# Fitting an antibody to a charged patch on a DUF952 protein

This site poses a problem of mixed chemistry: acidic and basic side chains lie among aromatic rings and exposed backbone. A binder must cover the greasy parts without stranding charges or hydrogen-bonding groups. The target is a DUF952 domain-containing protein from Alphaproteobacteria, and the binder is an antibody Fv.

Target sequence: MRTIYKICDAAAWRDAERAAVYRGSADDARDGFIHFSTAPQLAGTLARHYAGKADLKLIAVDAAALGDRLRWEPSRGGELFPHLYGELPISAVTGVHDLATRPDGSHLVPELAP

Starting binder: VH: QVQLVQSGAEVKKPGSSVKVSCKASGGSLSIATFSWVRQAPGQGLEWMGWIGTDRGDPNYAQKFQGRVIITADESSNTAYMELNSLKSEDTAVYYCAKRGLSFVRTGGGSYVYMDNIWGQGTMVTVSS VL: DIVLTQTPLSLPVSLGDQASISCRSSQSWLNSDGYIRLHWYLQKPGQSPKLLIYKASTRASGVPDRFSGSGSGTDFTLKISRVEAEDLGVYFCSQMDPEGTETFGAGTKLELK

Every complex here is modelled, and every outcome is a prediction rather than a measurement. Numbering runs sequentially along each chain, without an antibody numbering scheme. Each variant is built on and compared with the incumbent, the best design so far.

## Variant 1

Q: Heavy-chain Tyr111 grazes target Tyr85, while light-chain Asp33 and Tyr35 brush target Pro74. What follows from heavy-chain Y111P + light-chain D33N + Y35A?

A: Predicted affinity is lower, so the incumbent stays. Asn33 still brushes Pro74, but Pro111 and Ala35 make no steady contact. Heavy-chain Ser110 loses its hydrogen bond to the target Glu87 backbone, and heavy-chain Val112 leaves Tyr85. Proline may distort CDR-H3, though its effect is not isolated.

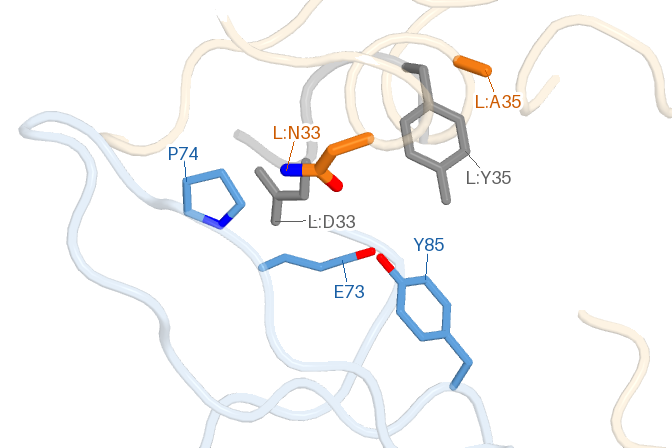
Light-chain D33N + Y35A near target Glu73, Pro74 and Tyr85, with the old binder overlaid on the new pose, old side chains gray, new ones orange and target residues blue. These views use one predicted model apiece and draw its polar contacts as dashes; a bond that most other predictions lack is treated as absent in the text.

## Variant 2

Q: Light-chain Asn31 lightly touches target Ser75, Gly77 and Gly78. How does N31K fare?

A: It is predicted to be neutral and is not kept. Lys31 rests against Gly78 and forms a backbone-to-backbone hydrogen bond with it, but the new charge finds no acidic partner.

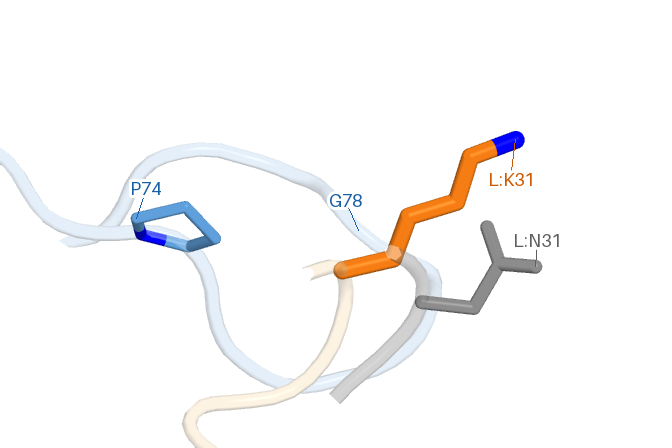
Light-chain N31K near target Pro74 and Gly78, with the old binder overlaid.

## Variant 3

Q: Heavy-chain Gly109 skims target Arg69, and light-chain Ile36 lies against target Phe33. What does heavy-chain G109R + light-chain I36L do?

A: This variant is expected to be a stronger binder and becomes the incumbent. Arg109 forms a salt bridge with target Asp68, while Leu36 packs against target Glu73 instead of Phe33. The new charge pair is a plausible reason, but either replacement could contribute.

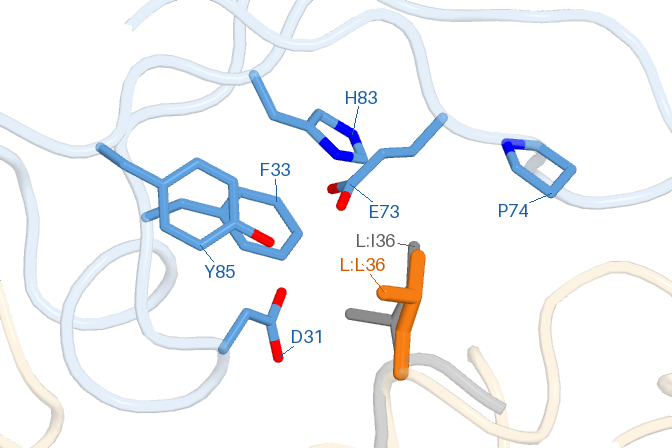
Light-chain I36L among target Phe33, Glu73, His83 and Tyr85.

## Variant 4

Q: Heavy-chain Thr33 hydrogen-bonds to the target Ala26 backbone and contacts target Arg30. Heavy-chain Leu101 covers target Asp28, Ala29 and Gly32. What about T33S + L101E?

A: The pair is predicted to be deleterious and is dropped. In an altered pose, Ser33 only grazes Ala29 and Arg30. Glu101 moves to target Phe33 and Tyr85, making a backbone hydrogen bond with target Asp31. A carboxylate probably suits leucine's old place poorly, given the acids nearby, and losing threonine's bond may also hurt.

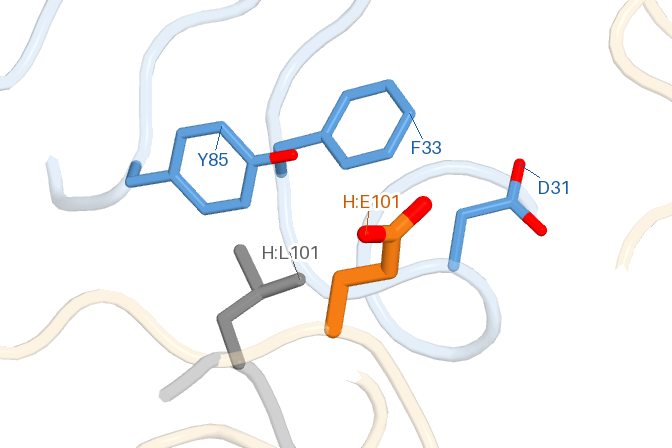
Heavy-chain L101E near target Asp31, Phe33 and Tyr85, with the old binder overlaid.

## Variant 5

Q: Light-chain Gly100 hardly reaches target Arg30. What happens with G100Y?

A: Predicted affinity is higher, and this is the new incumbent. Tyr100 packs against target Arg30 and His49, suggesting that its ring fills space glycine leaves empty. Aromatic faces suit both arginine and histidine. Elsewhere, light-chain Lys55 gains a hydrogen bond to the target Gly32 backbone, while heavy-chain Ser110 loses one to target Arg69.

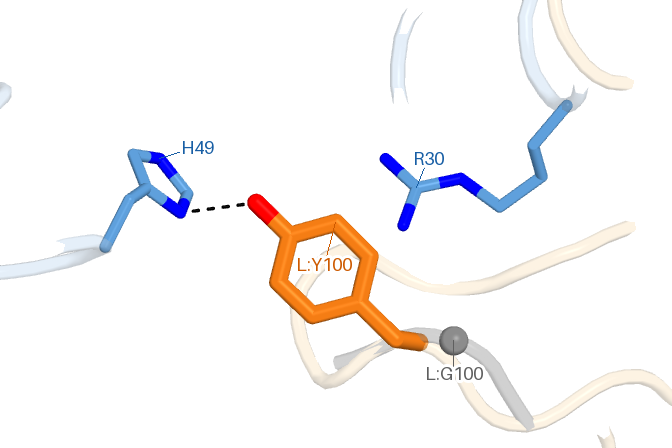
Light-chain G100Y beside target Arg30 and His49.

## Variant 6

Q: Heavy-chain Ala32 brushes target Ala26 and Ala29. Heavy-chain Asp54 contacts Ala26 and hydrogen-bonds to its backbone, but lies near the like charge of target Asp9. What is the effect of A32L + D54Q?

A: The variant is expected to be a much weaker binder and is discarded. No reliable pose emerges, so contacts cannot explain the result. Leucine might crowd the target helix, or the longer glutamine might miss the backbone bond.

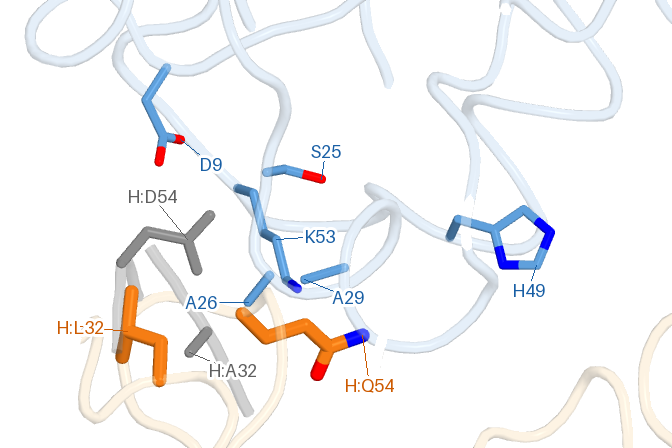
Heavy-chain A32L + D54Q overlaid on the earlier pose, near target Asp9, Ala26, Ala29 and Lys53.

## Variant 7

Q: Light-chain Leu36 rests on target Glu73, and light-chain Pro98 on target Arg76. How does L36H + P98F compare?

A: Predicted affinity falls, leaving the incumbent in place. His36 shifts to target Phe33, and Phe98 keeps the Arg76 contact. Light-chain Asp33 loses a hydrogen bond to the Arg76 backbone, and light-chain Lys55 loses those to the backbone of target Asp31 and Gly32. The new rings may unseat the light chain.

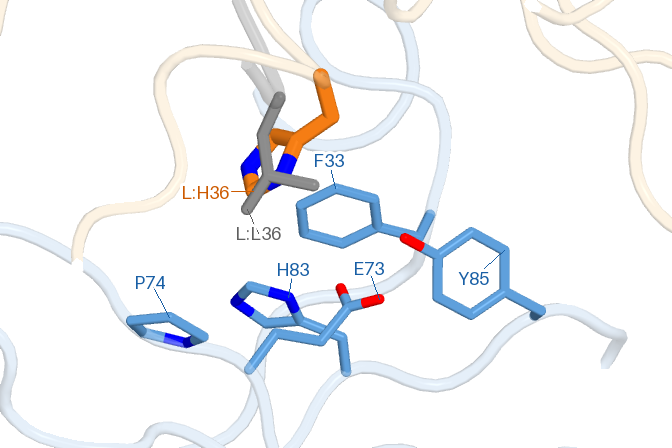
Light-chain L36H near target Phe33, Glu73 and Tyr85.

## Variant 8

Q: Heavy-chain Ile31 sits against target Ser25 and Ala26, while heavy-chain Gly100 grazes target Ala29. What comes of I31V + G100T?

A: The pair is predicted to be beneficial and is carried forward. Both positions keep the same contacts, so the cause is unclear. Heavy-chain Leu101 now also reaches target Phe33, and light-chain Asp33 packs against target Pro74, hinting at subtly improved seating.

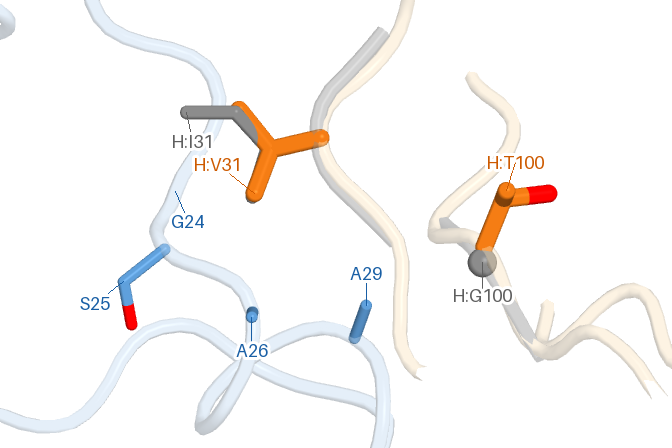
Heavy-chain I31V + G100T near target Ser25, Ala26 and Ala29.

## Variant 9

Q: In the incumbent, heavy-chain Arg55 pairs with target Asp27, heavy-chain Arg99 contacts target Arg30 and hydrogen-bonds to its backbone, and light-chain Leu36 touches target Glu73. What does heavy-chain R55G + R99N + light-chain L36K do?

A: Predicted affinity is far lower, and the incumbent stands. Gly55 has no steady contact, Asn99 merely brushes target Ala29, and Lys36 lies against target Phe33 and His83. Light-chain Arg37 gains a salt bridge with target Asp31, but heavy-chain Asp57 loses its bridge to target Lys53. The lost polar contacts probably outweigh the gain.

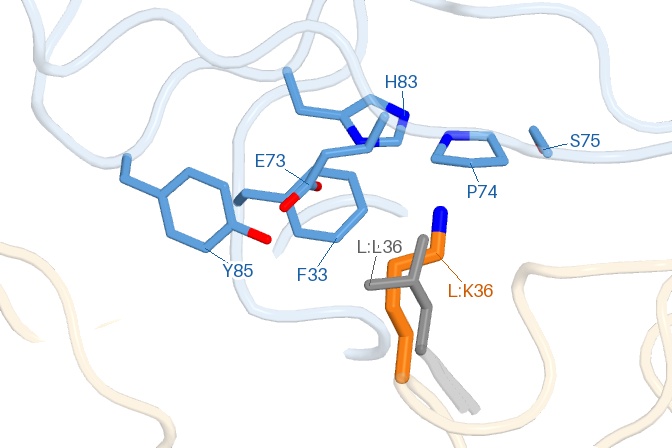
Light-chain L36K near target Phe33, Glu73 and His83.

## Variant 10

Q: Heavy-chain Trp50 and Arg99 both press against target Arg30, with Arg99 also bonding to its backbone, and heavy-chain Asp57 pairs with target Lys53. What follows from W50L + D57F + R99H?

A: This set is predicted to be strongly deleterious and is not kept. Leu50 scarcely reaches Arg30, Phe57 cannot form the salt bridge, and His99 touches Arg30 without the hydrogen bond. As in variant 9, the Arg30 backbone bond and Lys53 bridge vanish together, suggesting that at least one matters.

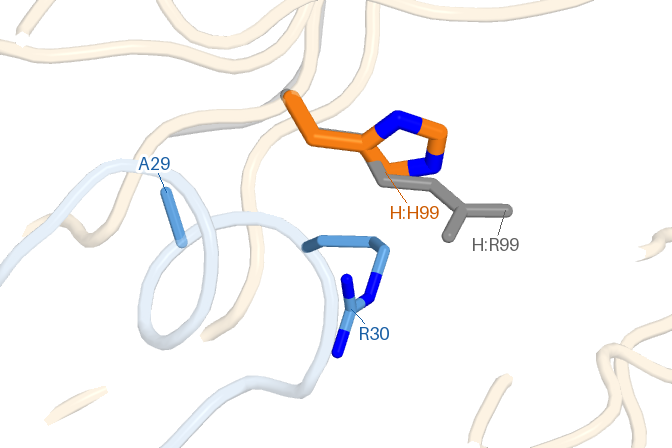
Heavy-chain R99H beside target Ala29 and Arg30.

## Variant 11

Q: Heavy-chain Tyr111 now has no steady target contact. How does Y111V fare?

A: Predicted affinity is about the same, and the incumbent remains. Val111 makes no steady contact either, although heavy-chain Val112 slips off target Gly86. The ring seems dispensable here, so the loss in variant 1 more likely reflects proline or the light-chain replacements.

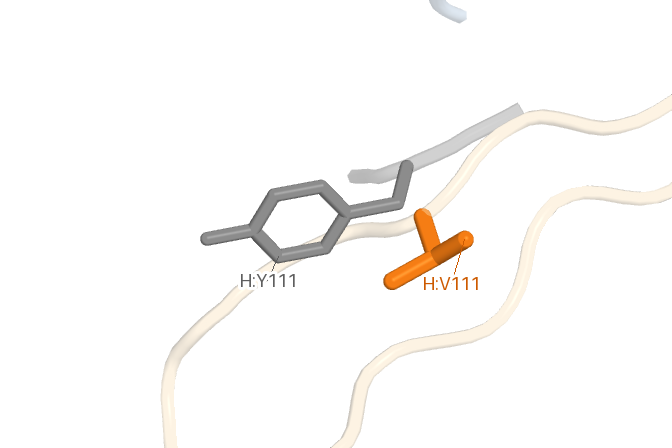
Heavy-chain Y111V, with no target residue close enough to draw.

## Variant 12

Q: Heavy-chain Val112 contacts target Tyr85 and Gly86, while light-chain Ser32 and Arg37 have no steady partners. What about heavy-chain V112A + light-chain S32N + R37K?

A: The result is expected to be a stronger binder and takes over as incumbent. Ala112 stays against Tyr85 and adds a backbone-to-backbone hydrogen bond with it, perhaps because a smaller side chain allows closer approach. Asn32 reaches target Pro74, while Lys37 remains unengaged. Light-chain Asn31 gains a bond to the target Ser75 backbone, and light-chain Glu99 loses its salt bridge with target Arg48. No single replacement can be credited.

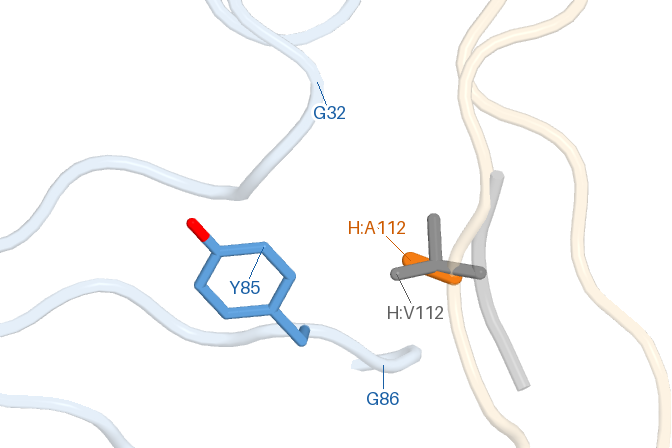
Heavy-chain V112A near target Gly32, Tyr85 and Gly86.

## Variant 13

Q: Heavy-chain Ser110 hydrogen-bonds with target Arg69 and Glu87, heavy-chain Met114 rests on target Gly32, and light-chain Glu99 grazes target Arg48. What does heavy-chain S110R + M114I + light-chain E99D do?

A: The combination is predicted to be neutral, so the incumbent stays. Arg110 keeps the Arg69 bond and trades the Glu87 hydrogen bonds for a salt bridge, but approaches positively charged target Arg23. Ile114 still covers Gly32, Asp99 has no steady contact, and light-chain Asn31 loses its bond to target Ser75. Gains and losses may cancel.

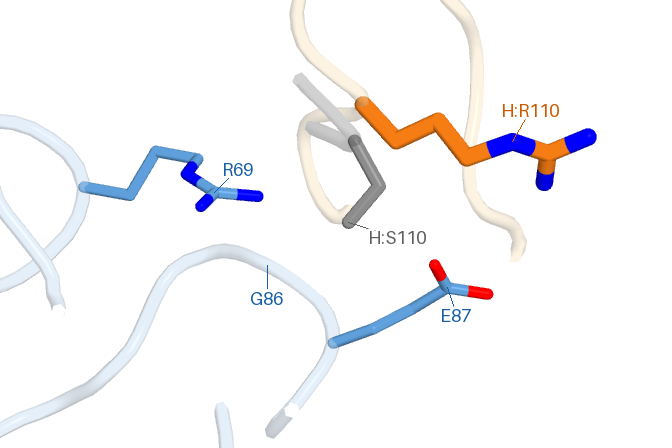
Heavy-chain S110R near target Arg69, Gly86 and Glu87.

## Variant 14

Q: Heavy-chain Arg55 now lacks a steady partner, while heavy-chain Phe103 spans target Arg23, Gly86 and Glu87. What is the effect of R55H + F103I?

A: A weaker binder is expected, and the pair is dropped. His55 is also unengaged, and Ile103 keeps Gly86 and Glu87 but misses Arg23. Heavy-chain Tyr111 gains contacts with target Arg71 and Tyr85, while heavy-chain Ser110 loosens from Glu87 and heavy-chain Leu101 leaves target Asp28. Losing the ring against Arg23 is a likely, though unisolated, cause.

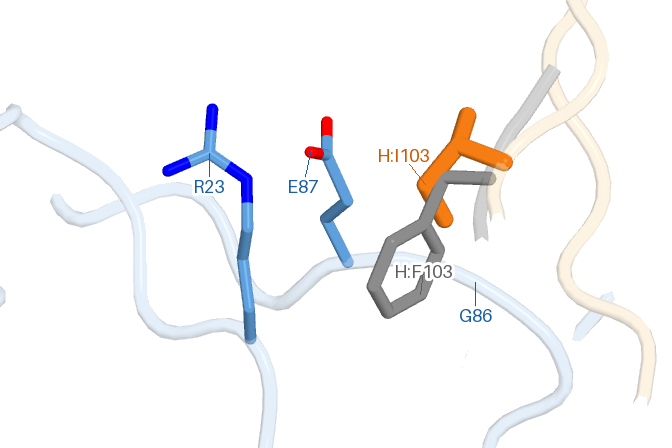
Heavy-chain F103I beside target Arg23, Gly86 and Glu87.

## What this target wants

Variant 12 is the best design overall, with a confidently modelled interface and far higher predicted affinity than the start. It carries heavy-chain I31V + G100T + G109R + V112A and light-chain S32N + I36L + R37K + G100Y.

Final binder: VH: QVQLVQSGAEVKKPGSSVKVSCKASGGSLSVATFSWVRQAPGQGLEWMGWIGTDRGDPNYAQKFQGRVIITADESSNTAYMELNSLKSEDTAVYYCAKRTLSFVRTGGRSYAYMDNIWGQGTMVTVSS VL: DIVLTQTPLSLPVSLGDQASISCRSSQSWLNNDGYLKLHWYLQKPGQSPKLLIYKASTRASGVPDRFSGSGSGTDFTLKISRVEAEDLGVYFCSQMDPEYTETFGAGTKLELK

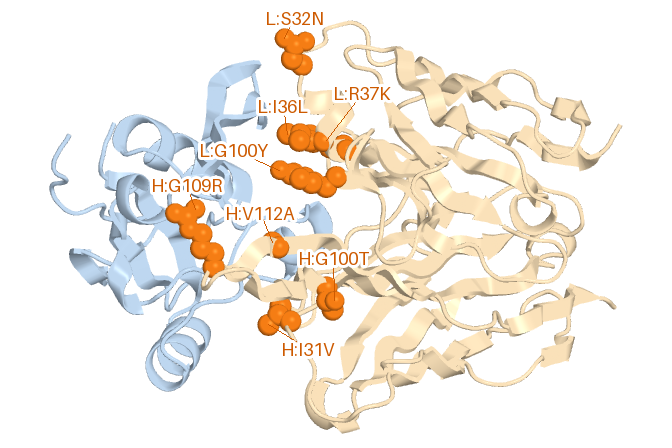
The final complex, with the target pale blue, the binder pale orange and side chains that differ from the start as orange spheres.

The predictions favor surrounding target Arg30 with large side chains: heavy-chain Trp50 and Arg99, and light-chain Met96 and Tyr100. That tyrosine, which also engages target His49, is the only replacement predicted to help on its own. The other preferences are inferred from grouped replacements.

On the heavy chain, they favor Thr33 and Asp54 bonding to the target Ala26 backbone, hydrophobic Leu101 over target Asp28, Ala29, Gly32 and Phe33, aromatic Phe103 against target Arg23, and small Ala112 beside target Tyr85. Heavy-chain Asp57 and Arg109 supply opposite charges for target Lys53 and Asp68. On the light chain, Leu36 meets target Glu73 and Lys55 bonds to the target Asp31 backbone.

The predictions argue against combinations that strip contacts from Arg30, put an acid at heavy-chain 101, remove the ring at heavy-chain 103, enlarge heavy-chain 32 and 54, or put histidine or lysine at light-chain 36. Added charge alone is no assurance of higher predicted affinity, so check both its partner and its neighbours.